# Shaping an antibody against a dynein light chain

Our target is a dynein light chain from Ochrophyta: MNEDLPPISEKEMRKLMSKALIKHTDMPQEMATETLEVITMAVDKFLNNKNYEAASLLIKNTLDKKFGLTWHCAVGEGFGFDVTCQNRYLIYVFYGNVGVVCYKC

Our starting binder is an antibody Fv: VH: EVQLVQSGAEVKKPGASVKVSCKASGYTKSYFLIHWVRQAPGQGLEWIGYINFGFSNPTYRRKFQGRVTMTADTSTSTVYMELSSLRSEDTAVYYCARDRRYVFGDELSYWGQGTLVTVSS VL: DVQVTQSPSSLSASVGDRVTITCRSSQSIEEDTGFNFHSWYLHKPGKAPQLLIYEDDERASGVPDRFSGSGSGTDFTLTISSLQPEDFATYYCQQTQFFTYTFGQGTKVEIK

From here on, heavy and light mean the antibody's chains, each numbered sequentially. The site is mostly helical. The target offers acidic Glu30, Glu34 and Glu37, a hydrophobic patch around Met41 and Leu58, and a helix ending in Lys65, Lys66 and Phe67. The starting antibody also reaches the target's N-terminal segment.

Every structure and effect here comes from comparing computed predictions, and nothing is measured. We build each variant on the best design so far, the incumbent, and judge it against that design.

## The heavy loops and their neighbours

We begin with heavy R100Y, in CDR-H3, where the arginine hydrogen-bonds to the backbone of target Leu5. Modelling it suggests better binding, and it becomes the incumbent. The tyrosine finds no lasting partner. Some contacts with target Glu3 and Asp4 disappear, while heavy Val103 settles against target Val38, so perhaps the loop sits better on the helical face.

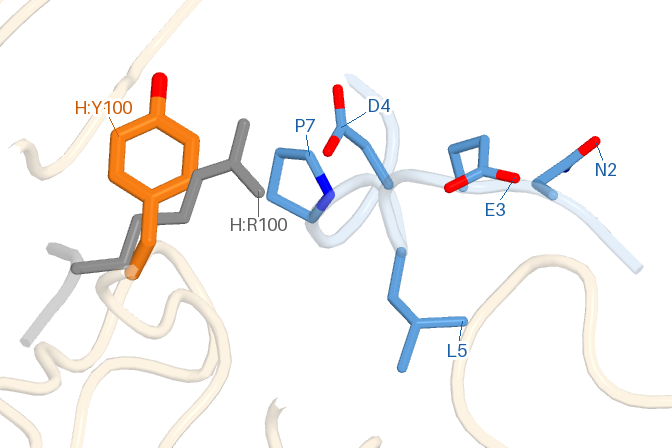
Heavy R100Y near target Asp4 and Leu5, with the old side chain gray, the new one orange and target residues blue. The close-ups each come from a single predicted structure, whose polar contacts are dashed; the text counts only contacts that most of the models share.

Next is heavy Y50Q, replacing a CDR-H2 tyrosine that grazes target Lys65. For this variant, predicted affinity falls. Glutamine grazes the same lysine, and light Thr33 loses target Leu57. The ring may help support the surrounding loops.

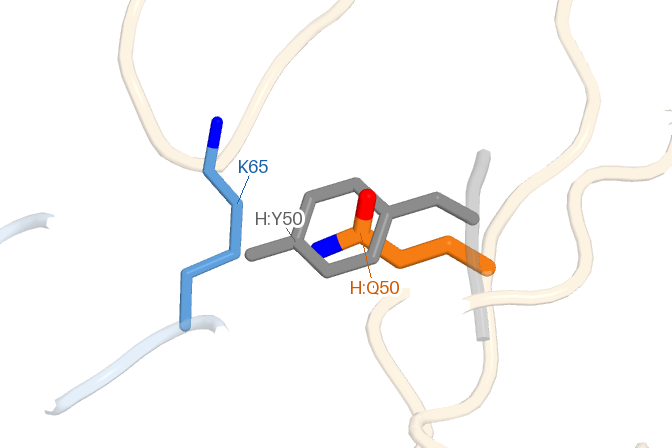
Heavy Y50Q beside target Lys65.

Now take heavy F55W + heavy Y100L. The phenylalanine rests against target Phe67 and Tyr89, while the tyrosine has no stable contact. The pair seems to diminish modelled affinity. Tryptophan keeps those partners and adds target Met31, leucine stays unengaged, and heavy Ser30 loses its backbone hydrogen bond to target Glu30. The bigger ring may nudge CDR-H1, but we cannot separate the mutations.

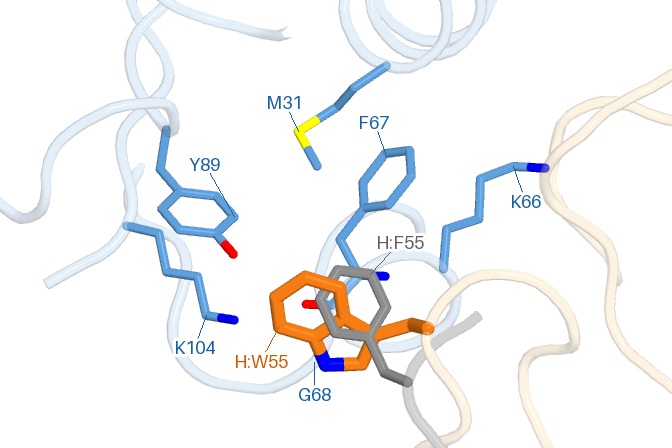
Heavy F55W among target Met31, Phe67 and Tyr89.

Heavy Y31V changes a CDR-H1 tyrosine lying against target Met31, Glu34 and Phe67. For predicted binding, it is detrimental. Valine retains only Phe67, and heavy Ser30 again loses its backbone bond. Valine is probably too short to span this surface.

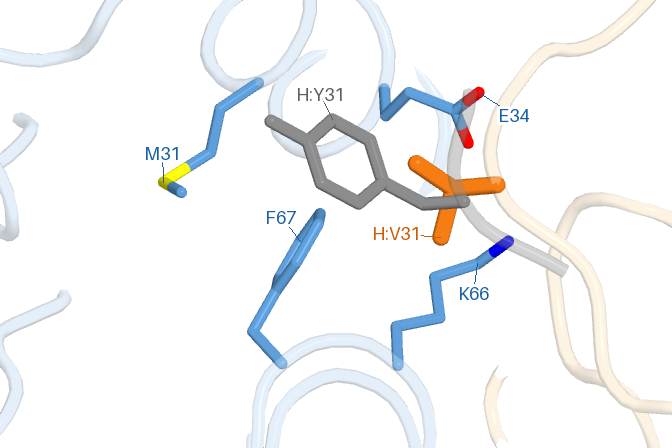
Heavy Y31V with target Met31, Glu34 and Phe67.

Consider heavy K29Y + light F98A. The lysine leans on target Glu34, and the phenylalanine's backbone bonds to target Lys65. The calculation suggests roughly unchanged binding, so we keep the incumbent. The new tyrosine meets target Glu30, and alanine only brushes target Lys65. Heavy Tyr100 and Tyr102 gain packing while heavy Val103 and light Thr33 lose some, and these shifts may cancel.

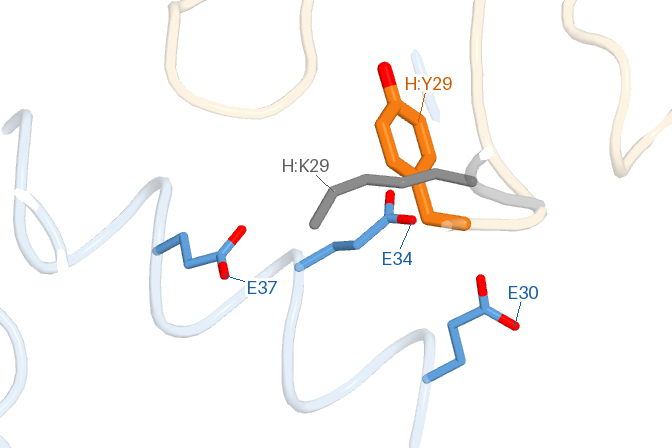
Heavy K29Y near target Glu30, Glu34 and Glu37.

Heavy N52Y replaces a CDR-H2 asparagine that hydrogen-bonds to the backbone of target Lys65. Here predicted affinity falls steeply. The antibody can no longer be placed reliably, so we have no new contacts to read. Plausibly, a bulky ring cannot fit where a small amide approaches the backbone.

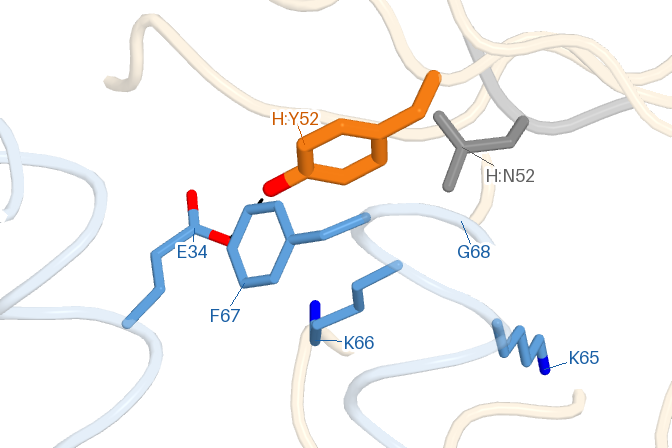
Heavy N52Y with target Lys65, Lys66 and Phe67.

## The tip of CDR-H3

Heavy Y102G removes a ring that sits against target Pro7. It seems to enhance modelled affinity, and we carry it forward. Glycine merely skims target Lys66, so direct contacts do not explain the gain. Less bulk or a freer backbone may help the loop settle.

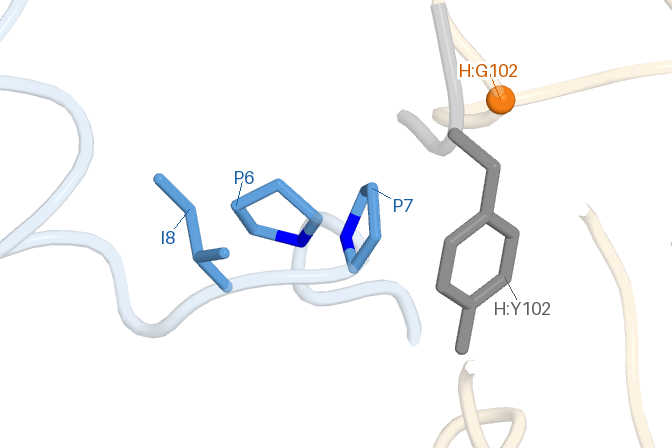
Heavy Y102G beside target Pro6, Pro7 and Ile8.

Heavy F104D changes a residue nestled among target Val38, Met41, Ala42, Leu58 and Thr62, with its backbone bonded to target Lys65. For computed binding, the mutation is detrimental. Aspartate holds no consistent contact, and the antibody docks differently. A largely hydrophobic patch likely cannot repay the cost of stripping water from a charge.

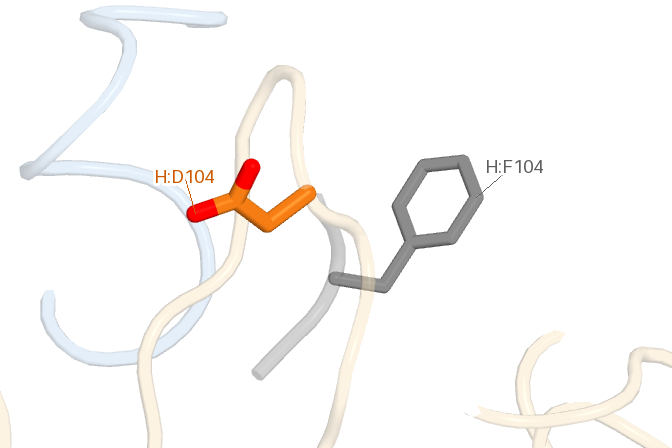
Heavy F104D, with the old binder laid onto the new pose and no target residue near enough to draw.

What about heavy G102R, at the glycine skimming target Lys66? Modelling suggests much poorer binding. Arginine forms a salt bridge with target Glu37, but heavy Phe104 loses its backbone bond to target Lys65, and light Phe99 leaves target Asn61. Glycine outperforms both tyrosine and arginine, so a large side chain here probably compromises the loop's fit.

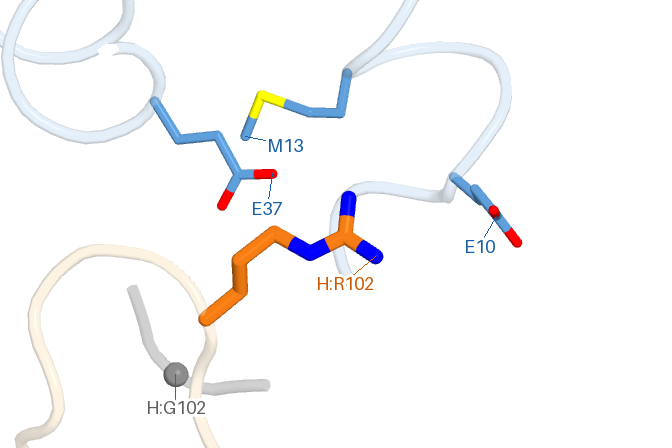
Heavy G102R near target Glu10, Met13 and Glu37, with the old binder laid onto the new pose.

## CDR-H1, CDR-H2 and the light-chain flank

We turn to heavy F55H + light E58Y. The phenylalanine touches target Phe67 and Tyr89, and the CDR-L2 glutamate has no regular partner. For this variant, expected affinity drops. Neither new residue holds the target, and heavy Ser30 loses its backbone bond, although hydrogen bonds appear elsewhere. Lost aromatic packing is a reasonable suspect, but neither mutation is tested alone.

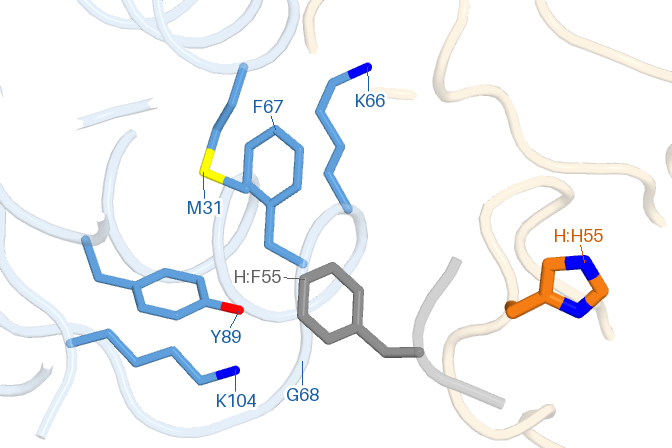
Heavy F55H with target Phe67, Gly68 and Tyr89.

In heavy S30T + heavy Y31S, the original serine hydrogen-bonds to target Glu30, and the tyrosine covers target Glu30, Met31, Glu34 and Phe67. Together the mutations appear to lower predicted affinity. Both new residues bond to target Glu34, and heavy Ser31 also bonds to the backbone of target Lys66, but misses target Met31. Polar bonds, which compete with water, may not repay the lost packing.

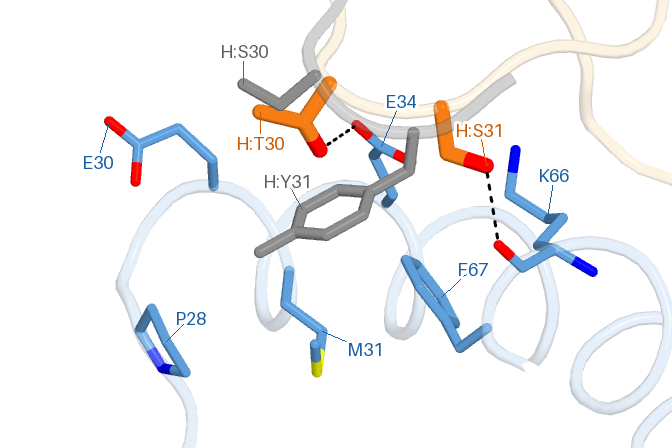
Heavy S30T + heavy Y31S against target Glu30, Met31, Glu34 and Phe67.

Heavy S30H + light Y54M changes that same serine at target Glu30, plus a framework tyrosine resting on target Pro7. For predicted binding, the combination is unfavorable. Histidine preserves the hydrogen bonding, methionine lets go of the target, and light Phe99 loses target Asn61. Those losses may outweigh a new salt bridge from heavy Asp106 to target Lys65, though either mutation could be responsible.

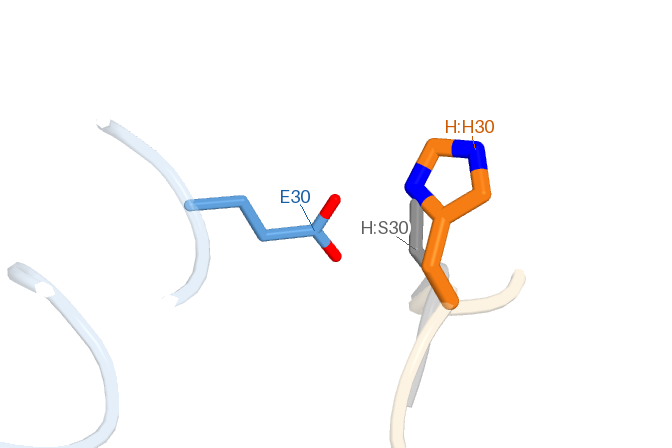
Heavy S30H beside target Glu30.

## Around the rim

Heavy R101N + light E58N replaces an arginine that just brushes target Pro6 and a glutamate without a stable contact. The calculation suggests better binding, and this variant becomes the incumbent. Neither asparagine engages the target steadily, so the contacts leave the gain unexplained, and we cannot credit either alone.

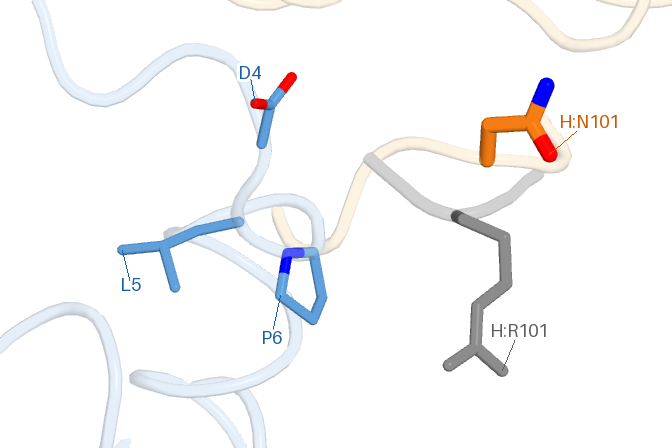
Heavy R101N near target Asp4, Leu5 and Pro6.

Heavy N57P alters a CDR-H2 residue in faint contact with target Gly68 and Leu69. For this variant, predicted affinity falls sharply. Proline makes no lasting contact, and heavy Phe55 trades target Gly68 for Met31. Proline restricts the backbone and lacks an amide hydrogen, so it may distort the loop.

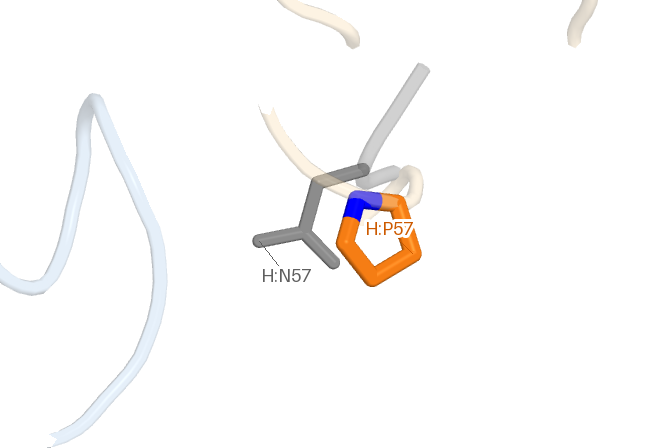
Heavy N57P, with the old binder laid onto the new pose and no target residue within drawing range.

Now we try heavy Y31S alone, with the tyrosine lying across target Glu30, Met31 and Phe67. It seems to diminish modelled affinity greatly. Serine keeps target Phe67 and bonds to target Glu34 and the Lys66 backbone, while heavy Ser30 loses a hydrogen bond to target Glu30. As with valine, the likely lesson is that this surface needs the ring's broad coverage.

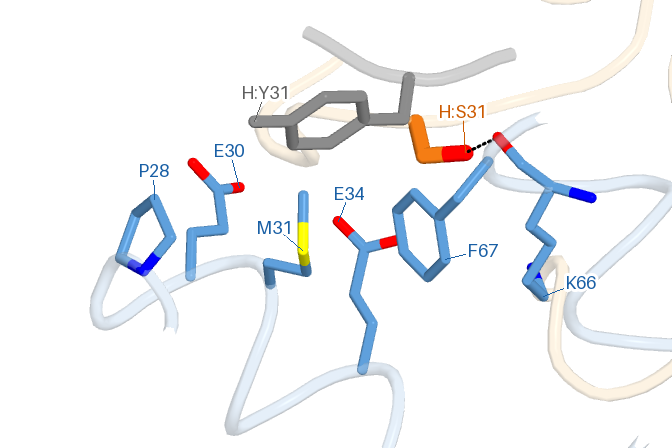
Heavy Y31S among target Met31, Glu34, Lys66 and Phe67.

Heavy T28Y replaces a threonine that scarcely reaches target Glu30. For computed binding, it is detrimental. Tyrosine makes the same marginal contact, which leaves us no clear reason for the loss.

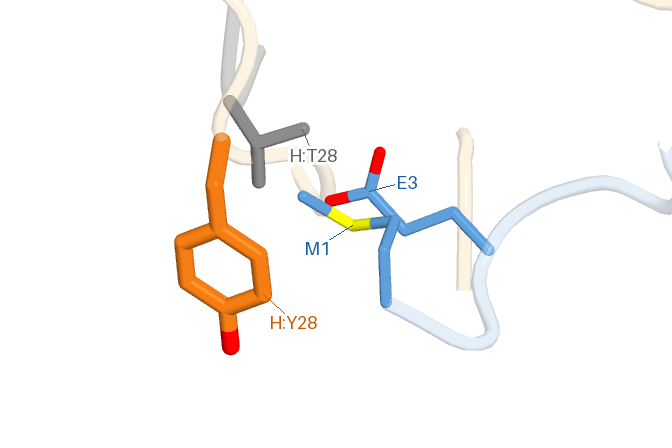
Heavy T28Y near target Met1 and Glu3.

## The whole interface

Our best design carries heavy R100Y + heavy R101N + heavy Y102G + light E58N. Its interface is confidently modelled, and it is predicted to bind far better than the start.

Here is its sequence: VH: EVQLVQSGAEVKKPGASVKVSCKASGYTKSYFLIHWVRQAPGQGLEWIGYINFGFSNPTYRRKFQGRVTMTADTSTSTVYMELSSLRSEDTAVYYCARDYNGVFGDELSYWGQGTLVTVSS VL: DVQVTQSPSSLSASVGDRVTITCRSSQSIEEDTGFNFHSWYLHKPGKAPQLLIYEDDNRASGVPDRFSGSGSGTDFTLTISSLQPEDFATYYCQQTQFFTYTFGQGTKVEIK

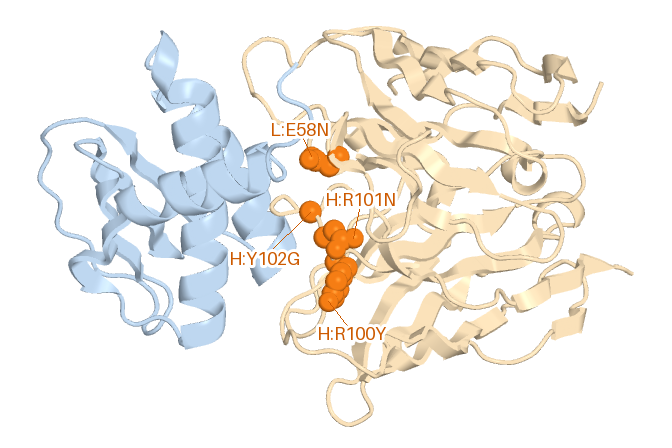
The final complex, with the target pale blue, the binder pale orange and side chains that differ from the start as orange spheres.

So what does this target want? The predictions favor hydrophobic heavy Val103 and Phe104 on the patch around target Val38 and Met41, with light Phe35 and Phe37 against target Leu58. They favor aromatic heavy Tyr31 and Phe55 around target Phe67, and polar heavy Ser30 at target Glu30. Target Lys65 is a hub: heavy Asn52 bonds to its backbone, light Tyr101 and the backbones of heavy Phe104 and Gly105 add hydrogen bonds, and heavy Leu33, heavy Tyr50 and light Phe99 pack around it.

Beside that core, the predictions prefer a CDR-H3 with tyrosine at heavy 100 and glycine at heavy 102, along with asparagines at heavy 101 and light 58, tested only together. They discourage bulk at heavy 28, 52 and 102, small residues at heavy 31, glutamine at heavy 50, proline at heavy 57 and a negative charge at heavy 104. Above all, they favor preserving the central packing and backbone bonds over trading them for a new hydrogen bond or salt bridge.